Biochemist: The target is an IS110 family transposase from Spirosoma: MDIRYFVGVDIAKATLDWAVYDGKKIVLQTNTPNTIAGIKTALRLLKTLPDWNPKQAVFCMEHTAPAARRHLQGPLA

The starting nanobody, numbered sequentially like the target, is: QVQLVESGGGLVQAGGSLRLSCAASGFTTDDYVTAWYRQAPGKEREWVAAIIIDTGETKYADSVKGRFTISRDNAKNTVYLQMNSLKPEDTAVYYCYVRSDNSYWGQGTQVTVSA

Co-folded model of the target and the binder:
Amino acid sequence: MDIRYFVGVDIAKATLDWAVYDGKKIVLQTNTPNTIAGIKTALRLLKTLPDWNPKQAVFCMEHTAPAARRHLQGPLA
Amino acid sequence: QVQLVESGGGLVQAGGSLRLSCAASGFTTDDYVTAWYRQAPGKEREWVAAIIIDTGETKYADSVKGRFTISRDNAKNTVYLQMNSLKPEDTAVYYCYVRSDNSYWGQGTQVTVSA
Repeated sequence: MDIRYFVGVDIAKATLDWAVYDGKKIVLQTNTPNTIAGIKTALRLLKTLPDWNPKQAVFCMEHTAPAARRHLQGPLA
Repeated sequence: QVQLVESGGGLVQAGGSLRLSCAASGFTTDDYVTAWYRQAPGKEREWVAAIIIDTGETKYADSVKGRFTISRDNAKNTVYLQMNSLKPEDTAVYYCYVRSDNSYWGQGTQVTVSA
């Protein structure tokens, strides 16, 4: 399965910073609260990327505070 | 048949305003997402703003945040992009993009911002 999008998530205490690469450049950047609702908003926003298919995406998480990881393990794809 | 029709483009001086419209028809549900893209000459299309139809939540590219506002009139199935404080760098063809089970693009409307 060919990967078309790389979704980077920079995890902070109160916020998530999202950046999406298409293999060449950043095609979408946004931020959300570090909450389940914020994650759902981001996942819906990803559908605005051309031909978005979660099976063709890789999610990469990076954090600056340990407490921020709990919200990203459940709702992906 | 799904159709997207953009309108509201034109020529405007820097600092001016325009309001773009994207009228959508032929959709069977309201569970889709809508975004505006733009494409300047010699560049690839870039994401500008999006609205999540069922929640009304909006998101913007950093280059337009504070200047552009995306909104929806649910009764008319129309999404708007209010563009204020326009800069020459905003010159592009603006496209409406809708994603449901399938992806749909409008034909584009030209925005030209003169110095």

Structural biologist: All structures and binding effects here are computed predictions, not measurements.

Biochemist: Would the binder mutations A50->Y and E57->L likely compromise its hold on the target?

Structural biologist: Yes, likely severely. Beforehand, A50 rests against target T48 and E57 hydrogen-bonds to target T41; afterwards, no reliable pose emerges. Tyrosine may crowd T48, and leucine's side chain cannot hydrogen-bond. The starting design remains the running best.

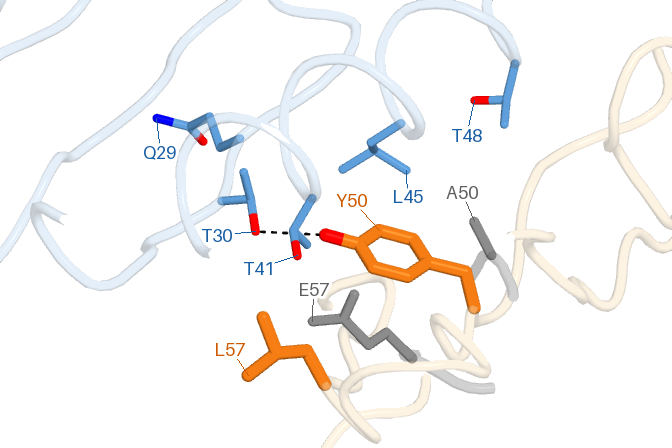
A50->Y and E57->L near target T41 and T48, with old side chains gray, new ones orange and target residues blue. Dashes in these pictures mark polar contacts in a single prediction; only those that persist from model to model count as bonds in the text.

Biochemist: Does D54->G with E57->V raise, lower or preserve binding?

Structural biologist: It is predicted to roughly preserve it, so neither is kept. Glycine loses D54's salt bridge to target R44, while valine touches target T41 without the hydrogen bond. Those polar contacts seem dispensable here.

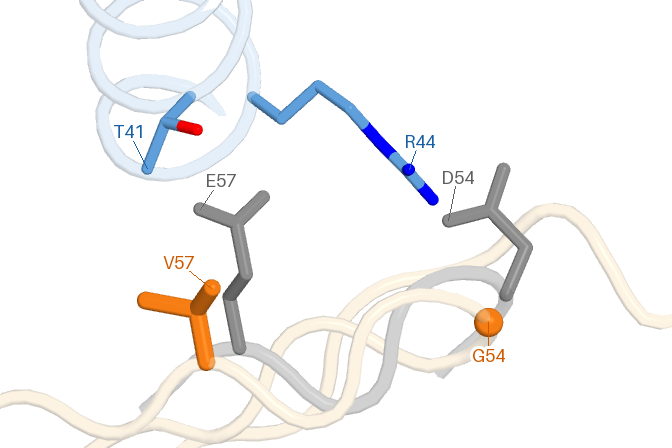
D54->G and E57->V with target T41 and R44.

Biochemist: Predict the consequence of T58->P and R99->E for target engagement.

Structural biologist: Probably stronger engagement, and both carry forward. R99 lay against target K47 and hydrogen-bonded to target W52's backbone. In a shifted pose, E99 meets the target's helical R44, K47 and T48, and binder D31 gains a salt bridge to R44. An acid plausibly suits this basic patch, though proline may contribute despite making no steady contact.

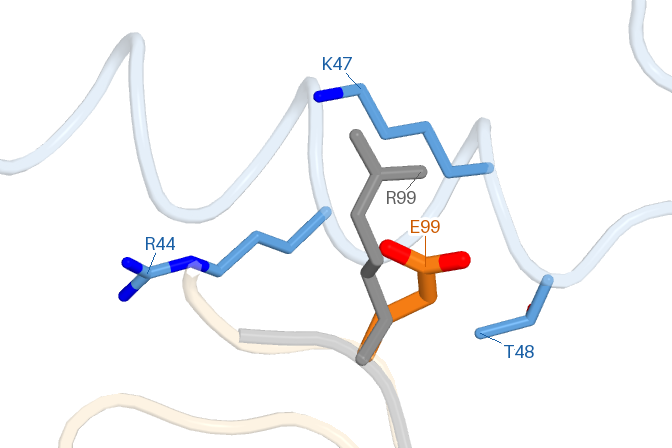
R99->E with target R44, K47 and T48, the old binder overlaid on the new pose.

Biochemist: Would V33->F, K59->N and S100->V compromise the hold?

Structural biologist: Yes, probably badly, leaving no dependable pose. In the running best, V33 nestles against target R44, L45 and T48, K59 reaches the target's L28 to T30 strand, and S100's backbone bonds to R44. Phenylalanine may be too bulky, or asparagine too short.

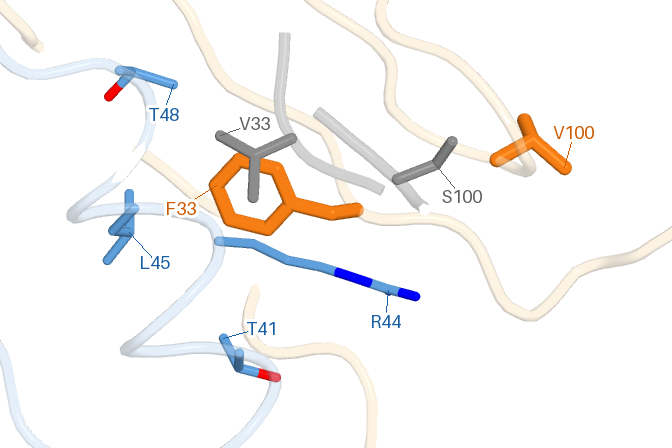
V33->F and S100->V with target R44, L45 and T48.

Biochemist: Does V33->Y with Y97->W raise, lower or preserve binding?

Structural biologist: It sharply lowers predicted binding. Both original residues touch target T48, and the variant cannot be placed confidently. Two enlarged side chains may not fit against that helix.

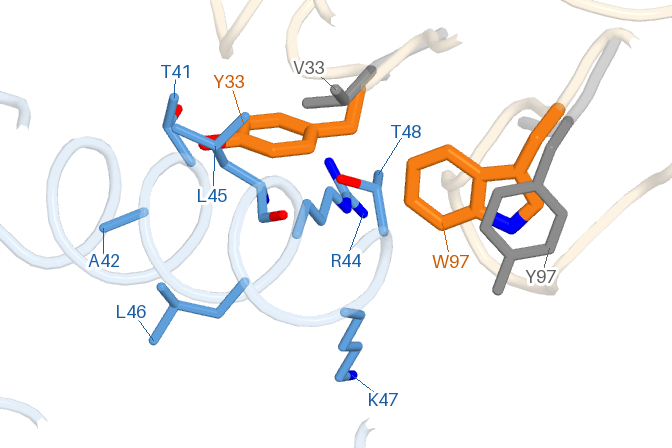
V33->Y and Y97->W, overlaid on the earlier pose, with target R44, L45 and T48.

Biochemist: What do D54->S and S100->G mean for engagement?

Structural biologist: Probably stronger engagement, giving a new running best. Binder position 54 has no stable contact before or after, and glycine keeps the backbone hydrogen bond to target R44. The contacts don't explain the gain.

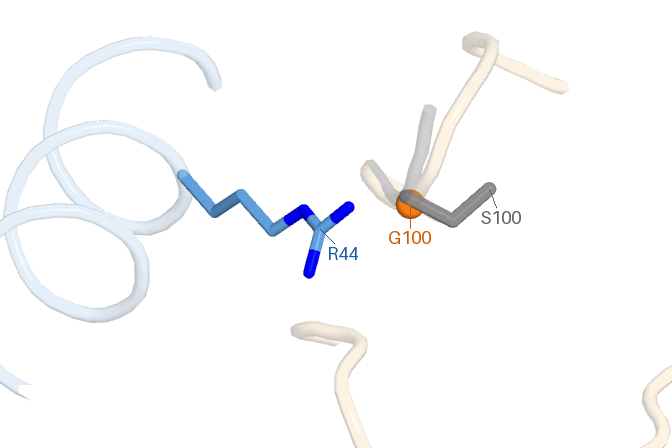
S100->G with target R44.

Biochemist: Would I52->V, K59->R and D101->R loosen the hold?

Structural biologist: Yes, likely by a lot, with no trustworthy pose. I52 touched target T41, K59 lay along the target strand, and D101 formed a salt bridge with target R44. Arginine at 101 could repel R44, but its effect isn't isolated.

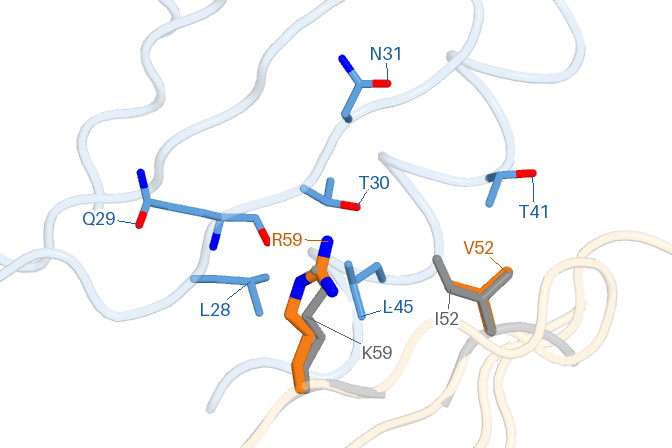
K59->R and I52->V, overlaid on the earlier pose, with target L28, T30 and T41.

Biochemist: Indicate whether V33->A with I52->P raises, lowers or preserves binding.

Structural biologist: It is expected to lower it greatly, and no pose is convincing. Alanine may underfill V33's place on the target helix, while proline could distort the binder's CDR2 loop where I52 met target T41.

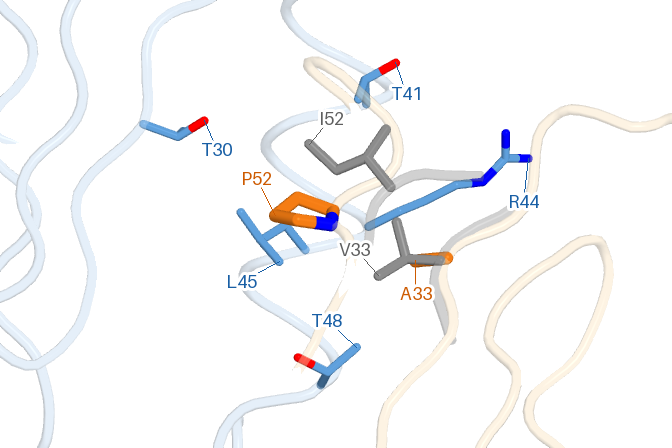
V33->A and I52->P, overlaid on the earlier pose, with target T41, R44 and L45.

Biochemist: Predict how E99->W and D101->W affect engagement.

Structural biologist: Probably much weaker engagement. E99 lay against target K47 and T48, and D101 paired with target R44; the variant's placement is uncertain. Two bulky rings may suit this basic surface less than two acids.

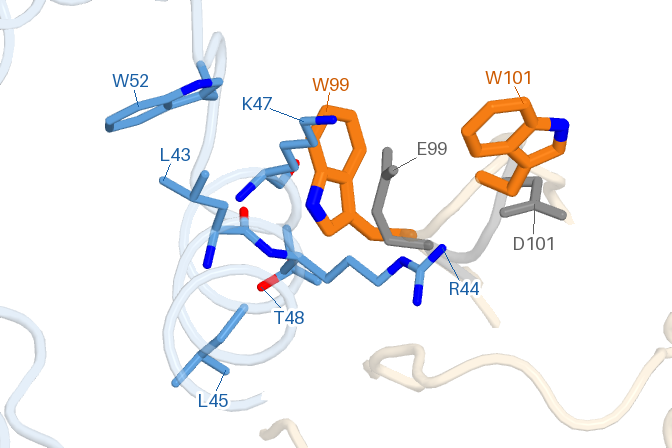
E99->W and D101->W, overlaid on the earlier pose, with target R44, K47 and T48.

Biochemist: Would V33->Y and G100->Q compromise the hold?

Structural biologist: Yes, likely severely, with no reliable pose. Tyrosine may overfill valine's spot on the target helix, and glutamine could restrict the binder's backbone where G100 bonds to target R44.

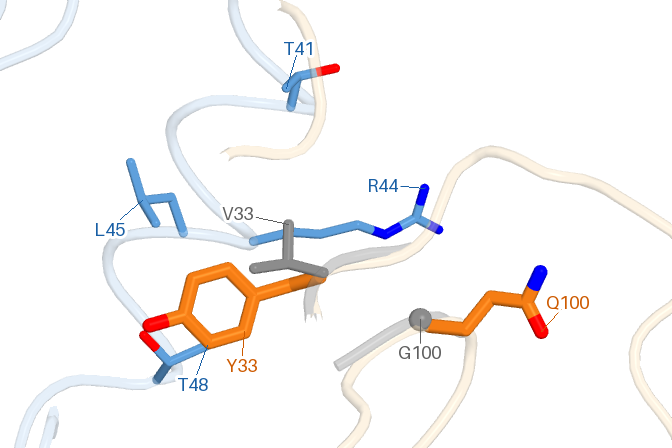
V33->Y and G100->Q, overlaid on the earlier pose, with target R44, L45 and T48.

Biochemist: Do V33->N, K59->Y and G100->S raise, lower or preserve binding?

Structural biologist: They lower modelled binding steeply, and the pose is unresolved. Asparagine puts a polar group where valine touched target L45, and tyrosine may not reproduce lysine's bond to target Q29's backbone. Serine's share is unclear.

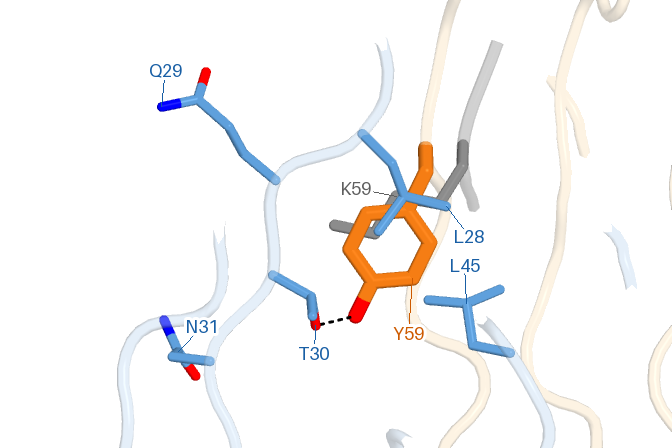
K59->Y with target L28, Q29, T30 and L45.

Biochemist: What follows for engagement from D31->S, Y97->F and G100->A?

Structural biologist: Probably far weaker engagement. S31 trades the salt bridge to target R44 for a hydrogen bond. F97 still touches target T48 and A100 keeps its backbone bond to R44, but binder E99 loses contact with T48. The missing charge is one plausible cause.

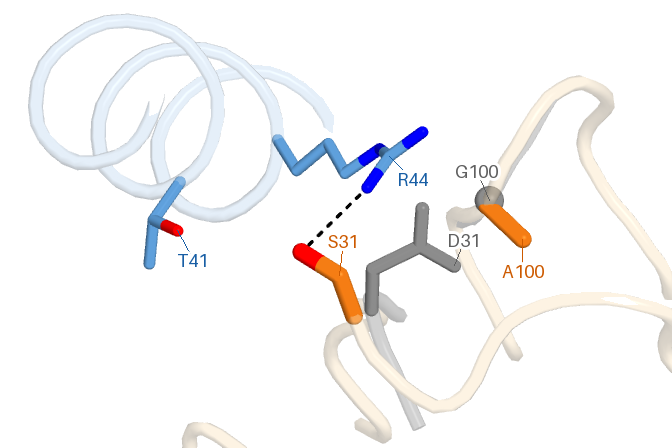
D31->S and G100->A with target T41 and R44.

Biochemist: Would P58->T, E99->Q and G100->S weaken the hold?

Structural biologist: Yes, probably greatly, leaving no credible pose. Glutamine removes the negative charge beside target K47, and serine may constrain the backbone that bonds to target R44. P58 had no steady contact to lose.

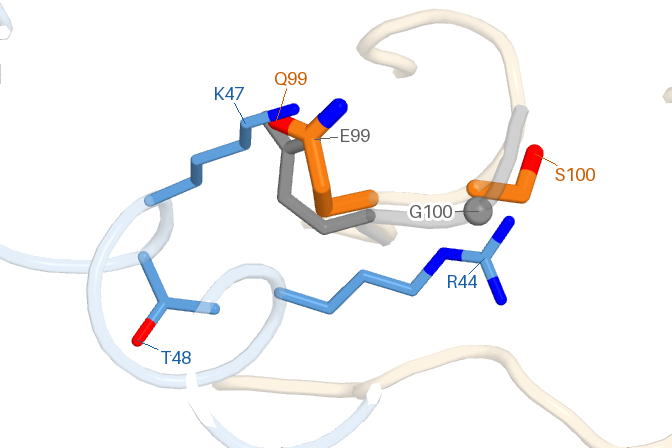
E99->Q and G100->S, overlaid on the earlier pose, with target R44, K47 and T48.

Biochemist: Do Y32->I, I53->R and G100->S raise, lower or preserve binding?

Structural biologist: They are predicted to lower it. Neither Y32 nor I53 had a stable contact; I32 now grazes target R44, R53 stays free, and S100 keeps the backbone bond to R44. Binder Y37 loses a hydrogen bond to target L49's backbone, so the cost may be indirect.

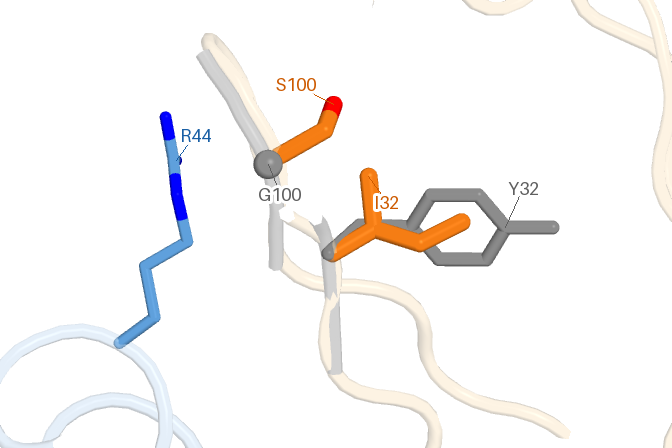
G100->S and Y32->I with target R44.

Biochemist: Predict the consequence of E57->D, Y97->L and D101->H for engagement.

Structural biologist: Probably stronger engagement, and all three join the running best. D57 keeps a hydrogen bond to target T30, and L97 still touches target T48. H101 gives up the salt bridge and only brushes target R44, while binder E99 gains a salt bridge to target K47. That pairing may help, but no single mutation can be credited.

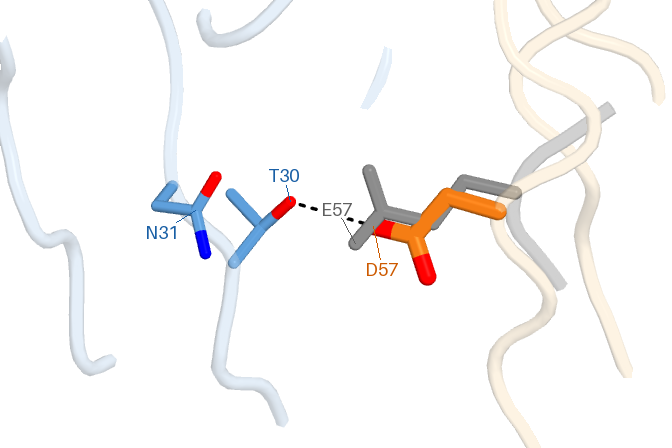
E57->D with target T30 and N31.

Biochemist: Would D57->S, L97->I and G100->Y compromise the hold?

Structural biologist: Yes, likely so. S57 loses the bond to target T30, and although I97 stays against target T48, binder V33 no longer touches it. Y100 adds packing against target R44 and binder H101 hydrogen-bonds to it, apparently without compensating.

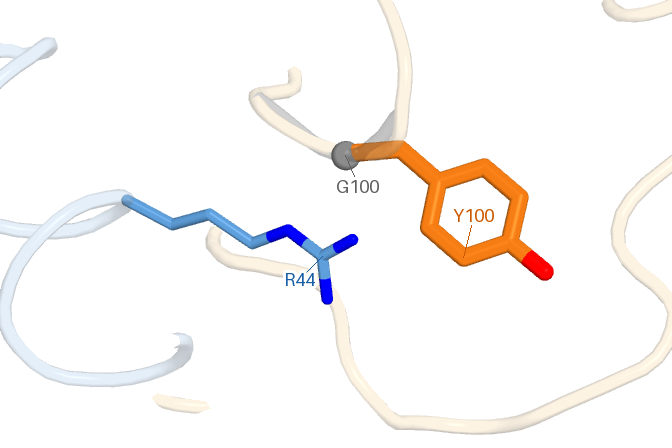
G100->Y with target R44.

Biochemist: Which design is best overall?

Structural biologist: The one carrying D54->S, E57->D, T58->P, Y97->L, R99->E, S100->G and D101->H. It is predicted to bind far better than the start, with a confidently modelled interface: QVQLVESGGGLVQAGGSLRLSCAASGFTTDDYVTAWYRQAPGKEREWVAAIIISTGDPKYADSVKGRFTISRDNAKNTVYLQMNSLKPEDTAVYYCLVEGHNSYWGQGTQVTVSA

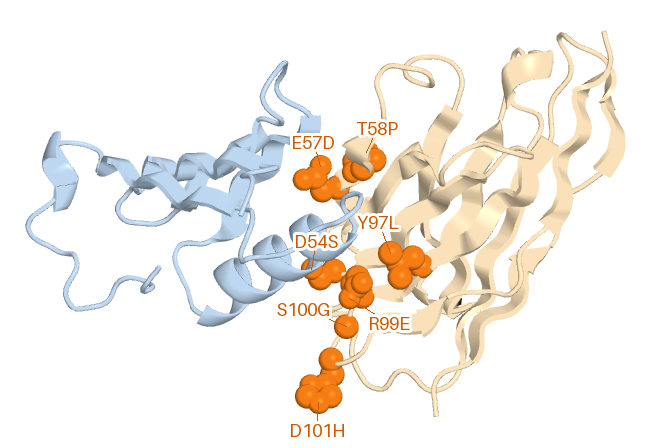
The final complex, with the target pale blue, the binder pale orange and side chains differing from the start as orange spheres.

Biochemist: What does this target want from a binder?

Structural biologist: The predictions favor acids at binder positions 31 and 99, pairing with target R44 and K47, and glycine at 100, whose backbone bonds to R44. Around target T48 they favor close packing by binder V33, A35 and L97, with the framework aromatics Y37 and W47 adding hydrogen bonds. Binder I52 supplies a hydrophobic contact with target T41. Along the target strand, the binder's long K59 and acidic D57 hydrogen-bond to T30, and nearby binder D62 pairs with target K25.

They disfavor designs that make binder position 33 aromatic, smaller or polar, replace I52, K59 or G100, remove the charge at 31 or 99, or put a large ring at 50. Every trial combines mutations, so these preferences for individual positions remain inferences.